Researcher: The target is a tetrapyrrole biosynthesis glutamyl-tRNA reductase dimerisation domain-containing protein.

Target sequence: MRYSENYTQICEATETLAAERVGRALTEREKQAIWHAGTLTWLEMRVQVPMRKAQVAEQVETILEVAADELDGRLEELIAELARMIGTLLERELSVDERQQLSAIPTVVAVLIMGEDLAAAESHEREALFAQLLRGLA

Starting minibinder: SKEQKLVDKLKKEIKEILKIEDDKEFLKQMEKVLREILWLANKKQKKELLKFLKKIYDKMKKQGKDDDEQAQVVLRLIKYLEAE

Co-folded model of the target and the binder:
Amino acid sequence: MRYSENYTQICEATETLAAERVGRALTEREKQAIWHAGTLTWLEMRVQVPMRKAQVAEQVETILEVAADELDGRLEELIAELARMIGTLLERELSVDERQQLSAIPTVVAVLIMGEDLAAAESHEREALFAQLLRGLA
Amino acid sequence: SKEQKLVDKLKKEIKEILKIEDDKEFLKQMEKVLREILWLANKKQKKELLKFLKKIYDKMKKQGKDDDEQAQVVLRLIKYLEAE
């Protein structure tokens, strides 16, 4: 199973469990506490482990609030990280247009998927794949 | 070589991260290392870095520190790299 697929499944399960624990649908900010984690390790250590120790709904709400605060700007940070790593994989700097197109990535999962797709491709195929992936964002 | 330079760079980064006392900053830095490994390292480089991380965890375990948050972070990096 690809890391991004595992990440998606675990985020979905964590959101469901948190909503059950708080007795309501999560707010968008509370969902960001889960979906913007960026790694499974972050999600486990900052959300899942504390949530298992929580006794009451208010403690779960506090866990999500703290985690969401920690993750402000995380999508933008991960997009910038992805751009730098694509430059490394392609052995060149990205153009202004390429960087601007990457800013349209809508989710952390989409960041992870693009990184995985480019990393898995053969070196000689990466330029064409990147161009194709950027067109998919438009 | 460029390939060995990446492995050497990441090993050096991990050694510096191990000096961090704050658990949240340790986690933040290790998650960046995980993404660098996932996206930049080839299969051979991943295997070498995985072996390095396992040695770190084994040392923590021998010191009785395997319950520490930092040891749990390292263990999870190993888990997710092995699943790749």

All structures are computed rather than measured, as is every verdict on whether binding rises, falls or holds.

What does K24M/V73T/E84W do to the binder?

Modeller: The modelled interaction is essentially unchanged, so the starting design remains the parent sequence. In binder helix 2, M24 lies against the target's W42, R46 and E70, removing a like-charge pairing with R46 but also a salt bridge to E70. T73 loosens contact with target T41, while the terminal W84 reaches target Y3. Gains and losses may cancel.

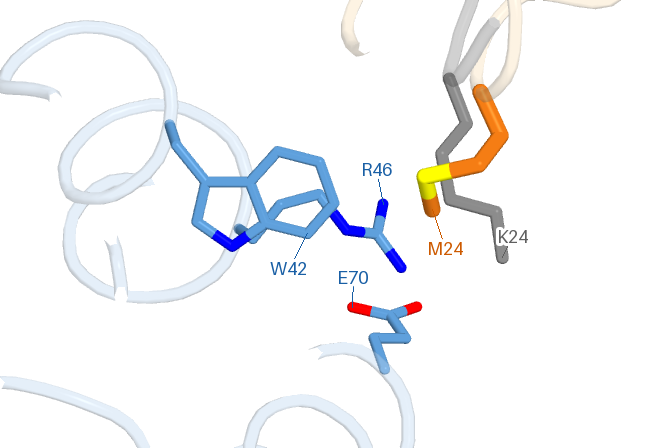
K24M beside target W42, R46 and E70, with the old side chain gray, the new one orange and target residues blue. Only one of the repeated predictions is pictured each time, with dashes for its possible hydrogen bonds; the text goes by what most predictions agree on, which may be fewer bonds.

Researcher: What about E31W, also in helix 2?

Modeller: It comes out far behind in the prediction. E31 rests on target T39 and forms a salt bridge with target R74. Tryptophan removes the charge and adds bulk, either of which could matter, but the variant cannot be placed reliably.

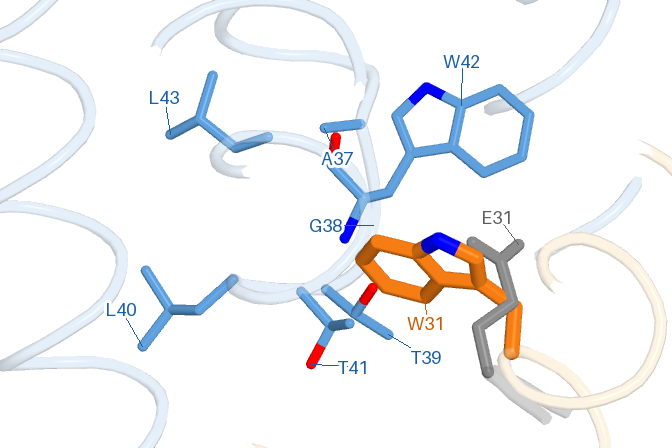
E31W overlaid on the parent's pose, near target T39, T41 and W42.

Researcher: And W39F/V73G/R76K?

Modeller: The modelled interaction gets much weaker. Binder W39 occupies a largely nonpolar patch formed by target L82, M85, L112 and G115; the smaller phenylalanine stays there but misses G115. In helix 4, G73 loses target T41, and K76 keeps arginine's salt bridge to target E44 without its packing against T41 and M45. Reduced packing is a plausible cause, though no single substitution can be blamed.

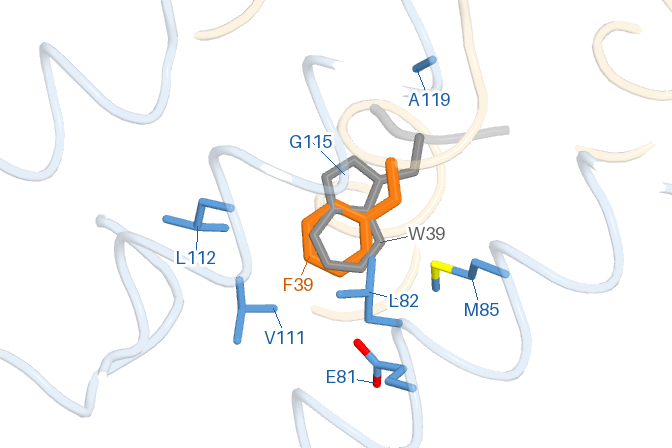
W39F among target L82, M85, V111, L112 and G115.

Researcher: How does R76F fare alone?

Modeller: It falls behind in the prediction. The ring still touches target T41 and E44, but the salt bridge and the M45 contact disappear, as does binder Y80's hydrogen bond to E44. That acidic residue appears to prefer polar partners.

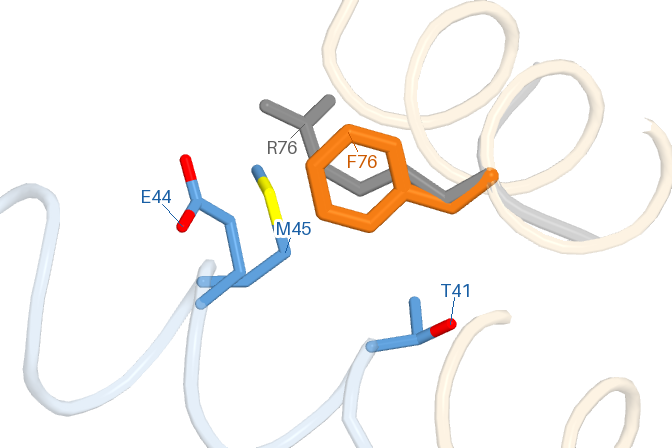
R76F beside target T41, E44 and M45.

Researcher: What happens with K24N/E31K/A83E?

Modeller: The modelled interaction becomes far weaker, with no dependable arrangement to inspect. The substitutions remove the charges that paired with target E70 and R74, whereas binder A83 only grazed target M1. K31 might repel R74, but this trial does not isolate it.

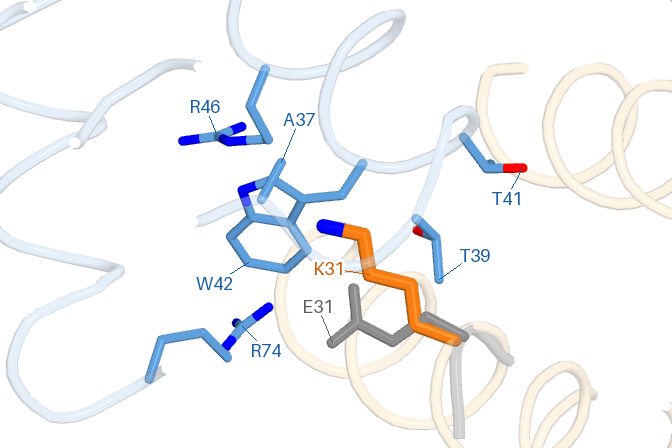
E31K overlaid on the parent's pose, near target T39, W42 and R74.

Researcher: And L40G/R76D/K79R?

Modeller: That lands far behind in the prediction. Glycine gives up binder L40's packing against target T88 and L89, and may destabilize helix 2. D76 replaces the salt bridge to target E44 with a like-charge pairing, while position 79 makes little contact before or after. The first two substitutions seem the likelier causes.

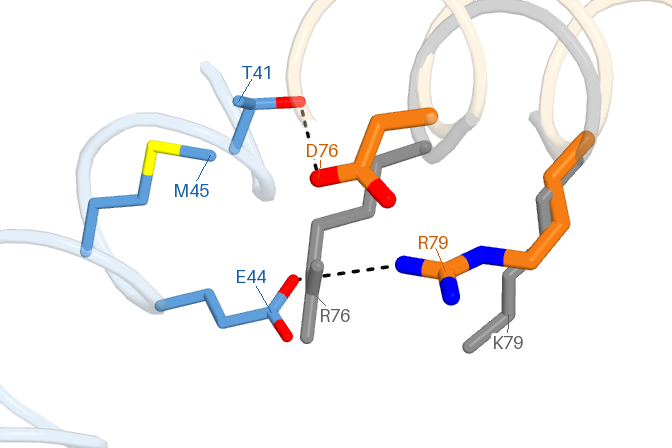
R76D/K79R near target T41, E44 and M45.

Researcher: What does E31R/E36R/E84Q give?

Modeller: A much weaker modelled interaction, with no trustworthy placement. In the parent sequence, E36 touches target M85 and E84 sits near target E116. Neutralizing E84 could ease repulsion, but reversing the charge that faces target R74 probably costs more.

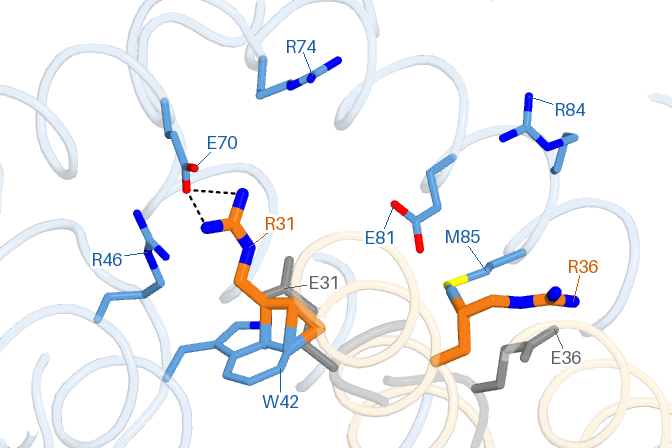
E31R/E36R with target R46, R74, E81 and M85.

Researcher: How about K28Y/L34E/Y80H?

Modeller: It comes out ahead in the prediction and becomes the parent sequence. In helix 2, K28 only skimmed target W42, whereas Y28 lies against it and hydrogen-bonds to target E77. L34 touched target Y3; E34 hydrogen-bonds to Y3 and T41. In helix 4, H80 preserves the hydrogen bond to target E44. The added polar contacts may help, but the credit belongs to the set.

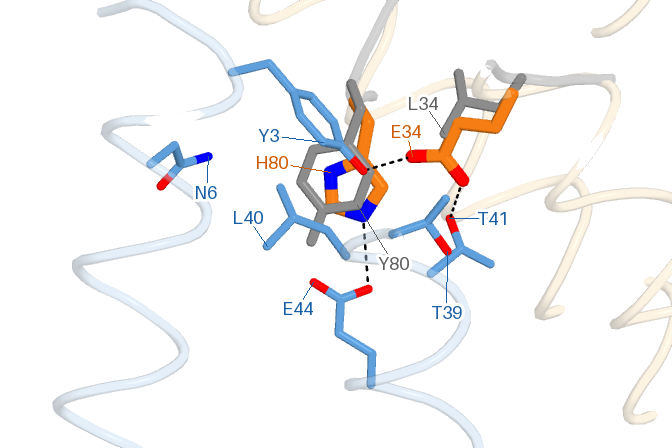
L34E/Y80H among target Y3, T39, L40, T41 and E44.

Researcher: What comes of L27I/E36R/E84L?

Modeller: The modelled interaction gets weaker. Isoleucine, branched closer to the backbone, keeps target W42 and M45 but loses T41 and R46, and neighbouring binder Y28 loses packing too. R36 still meets target M85, and L84 gains target Y3. The cost may therefore lie around position 27.

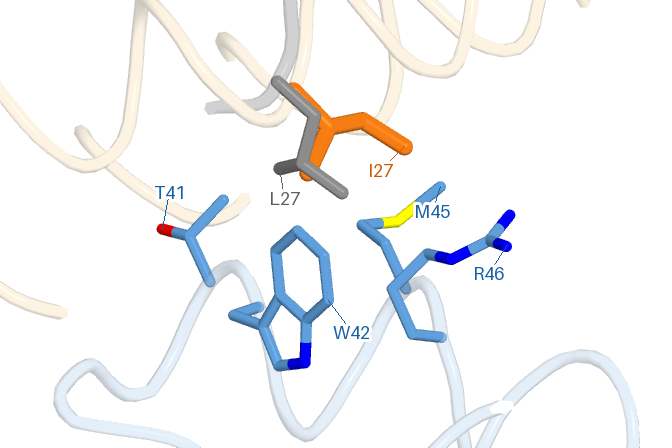
L27I beside target T41, W42, M45 and R46.

Researcher: And R35Y, in helix 2?

Modeller: The prediction puts it far behind. R35 stretches along target T39 and L78 and forms a salt bridge with E81. Tyrosine instead hydrogen-bonds to the backbone of target A37, and the binder shifts. This suggests that arginine helps hold the helix in register.

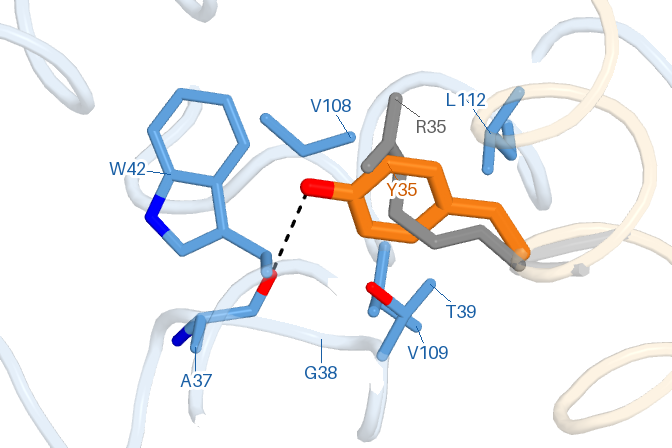
R35Y near target A37, G38, T39 and L112, with the old binder overlaid on the new pose.

Researcher: What does L77V do in helix 4?

Modeller: The modelled interaction gets stronger, and V77 joins the parent sequence. L77 hardly reached target T41, while V77 sits against it and makes a backbone hydrogen bond. Binder K79 also gains a salt bridge to target E44. The shorter side chain may let the helix settle closer.

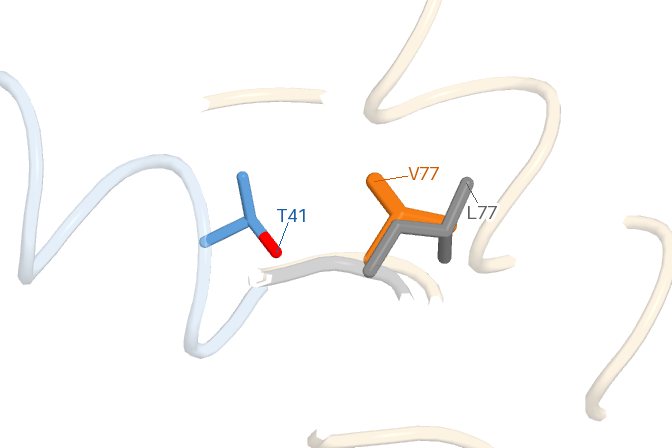
L77V beside target T41.

Researcher: How does E34K compare?

Modeller: It drops far behind in the prediction. Lysine loses the hydrogen bonds to target Y3 and T41, and binder E31's salt bridge to target R74 also goes. A long, positive side chain here seems to disturb its neighbours.

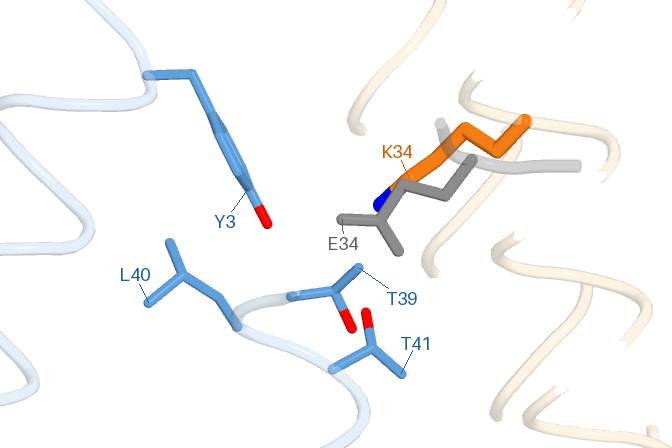
E34K near target Y3, T39, L40 and T41.

Researcher: What about L27F/E34F/W39R?

Modeller: The modelled interaction weakens sharply, and the new contacts are too uncertain to describe. Putting charged arginine where W39 met target L82, V111 and L112 is a likely penalty, but this trial cannot separate it from the new rings at binder positions 27 and 34.

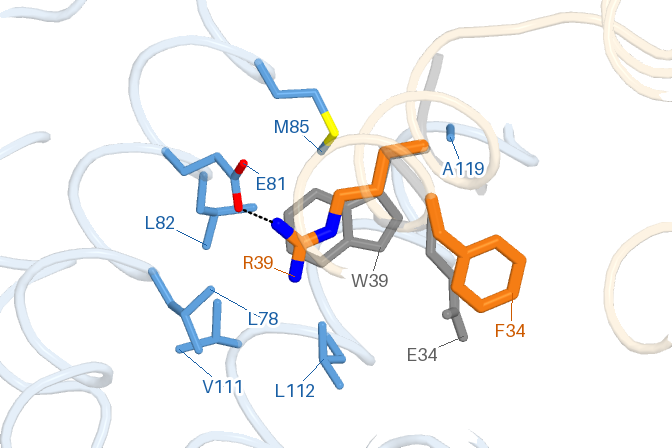
E34F/W39R with target L82, M85, V111 and L112.

Researcher: And R35N?

Modeller: It comes out far behind in the prediction. Short, neutral asparagine hydrogen-bonds to the backbone of target G38 and touches M85, but gives up the salt bridge to E81. As with tyrosine, a backbone bond apparently cannot replace arginine's reach and charge.

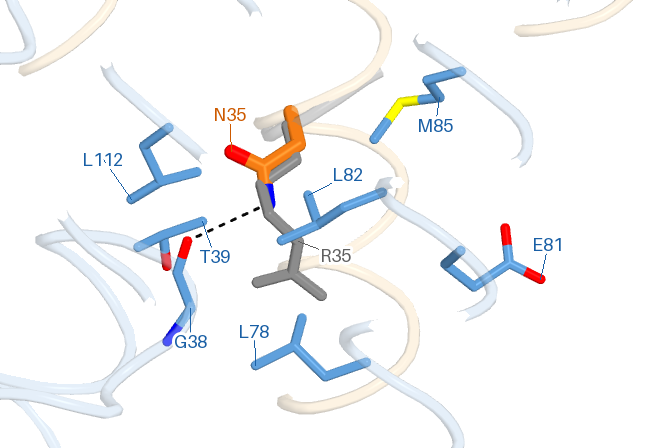
R35N among target G38, L78, E81 and M85.

Researcher: What happens with L27Q/R35H/E36Y?

Modeller: The modelled interaction is much weaker, and the binder moves. Q27 largely withdraws from target W42, M45 and R46. H35 hydrogen-bonds to target R74 and Y36 to target E81, but these bonds do not seem to repay the loss of L27's packing and R35's salt bridge.

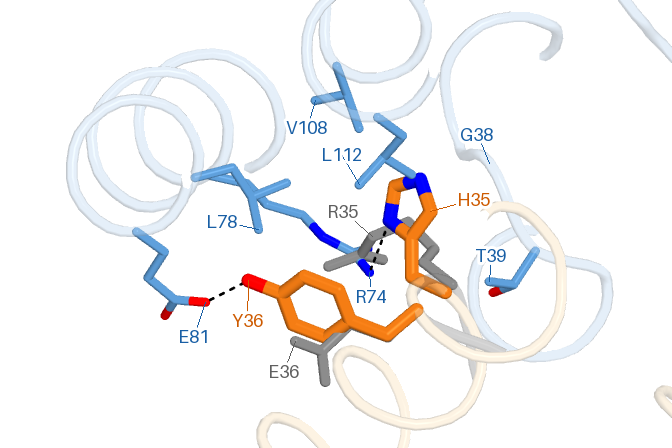
R35H/E36Y near target R74, L78 and E81, with the old binder overlaid on the new pose.

Researcher: How does K2R fare, in helix 1?

Modeller: It comes out about level in the prediction, so K2 stays. Either side chain forms a salt bridge with target E91, and arginine's extra packing brings no evident benefit.

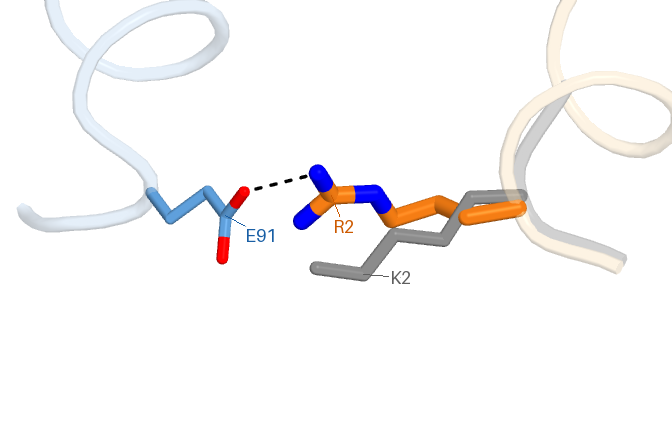
K2R beside target E91.

Researcher: And L27R/R35N/W39V?

Modeller: The modelled interaction gets far weaker. R27 brings positive charge near target R46, N35 lacks the bridge to target E81, and V39 meets target V109 and I113 instead of tryptophan's patch as the binder shifts. R35N was very costly alone, so the others' share is unclear.

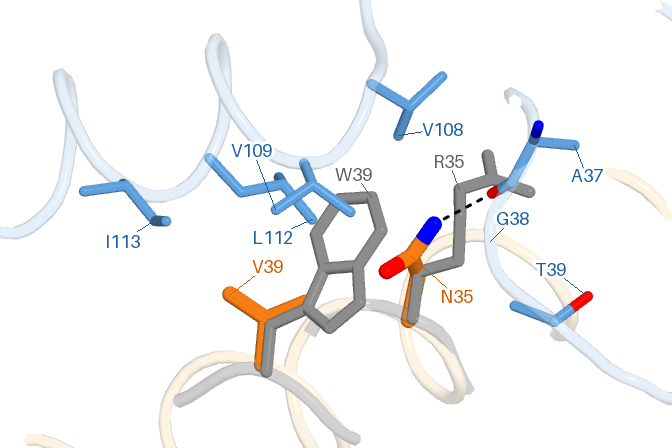
R35N/W39V near target A37, G38, V109 and I113, with the old binder overlaid on the new pose.

Researcher: What does E31Y give?

Modeller: It trails far behind in the prediction. Tyrosine still touches target T39 and W42 and even hydrogen-bonds to R74, but the salt bridge and the hydrogen bond to T39 are gone. With the other substitutions here, this points to a need for a compact, negative side chain.

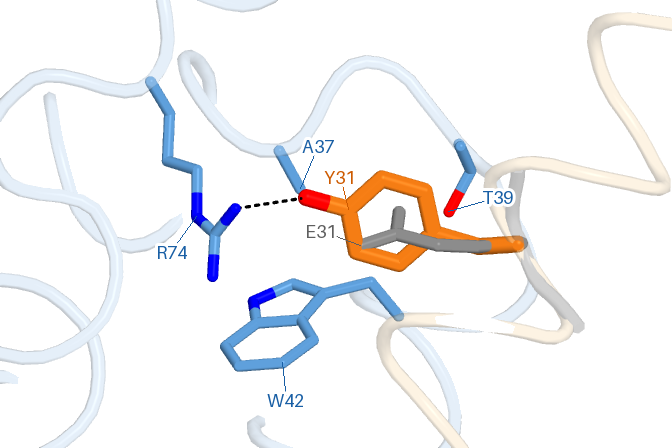
E31Y beside target A37, T39, W42 and R74.

Researcher: And E34F alone?

Modeller: The modelled interaction holds about steady, and the parent sequence keeps E34. Phenylalanine loses the hydrogen bonds to target Y3 and T41 but still lies against Y3 and T39. Aromatic packing can apparently stand in for those bonds, so their loss alone is unlikely to explain E34K.

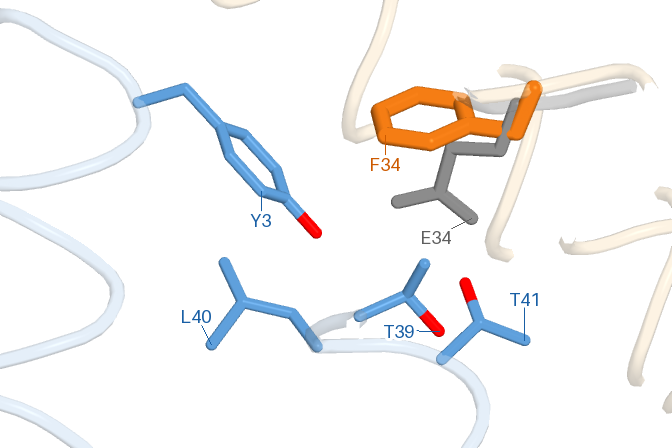
E34F near target Y3, T39, L40 and T41.

Researcher: Which design is best overall?

Modeller: The one carrying K28Y/L34E/L77V/Y80H. It comes out far ahead of the start in the prediction, with a confidently modelled interface.

Final sequence: SKEQKLVDKLKKEIKEILKIEDDKEFLYQMEKVEREILWLANKKQKKELLKFLKKIYDKMKKQGKDDDEQAQVVLRVIKHLEAE

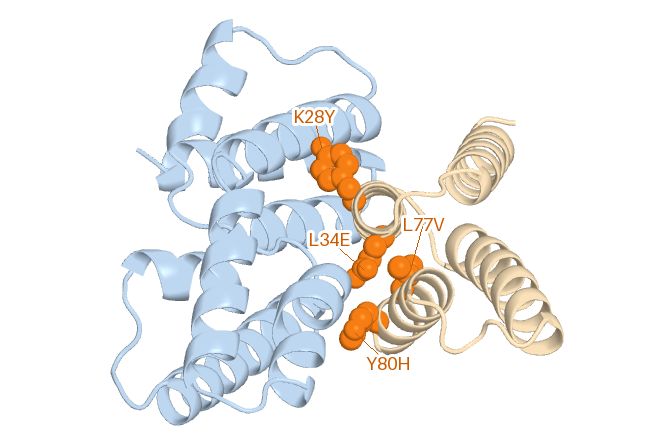
The final complex, with the target pale blue, the binder pale orange and side chains that differ from the start as orange spheres.

Researcher: What does this target want from a binder?

Modeller: On binder helix 2, the predictions most clearly favor glutamate at 31 facing target R74 and arginine at 35 facing target E81. They also appear to favor leucine at 27 against target W42 and M45, tryptophan at 39 in the patch around target L82, and leucine at 40 by target L89, though that evidence comes from combined substitutions. Position 34 accepts glutamate or phenylalanine beside target Y3.

On helix 4, they favor compact valine at 77 against target T41 and arginine at 76 by target E44. Binder Y28 and H80 offer hydrogen bonds to target E77 and E44, although their separate worth is unknown.

The predictions argue against lysine at 34, against trading the salt bridges at 31, 35 or 76 for aromatic rings, and, more tentatively, against shrinking or charging the nonpolar side chains at 27, 39 and 40.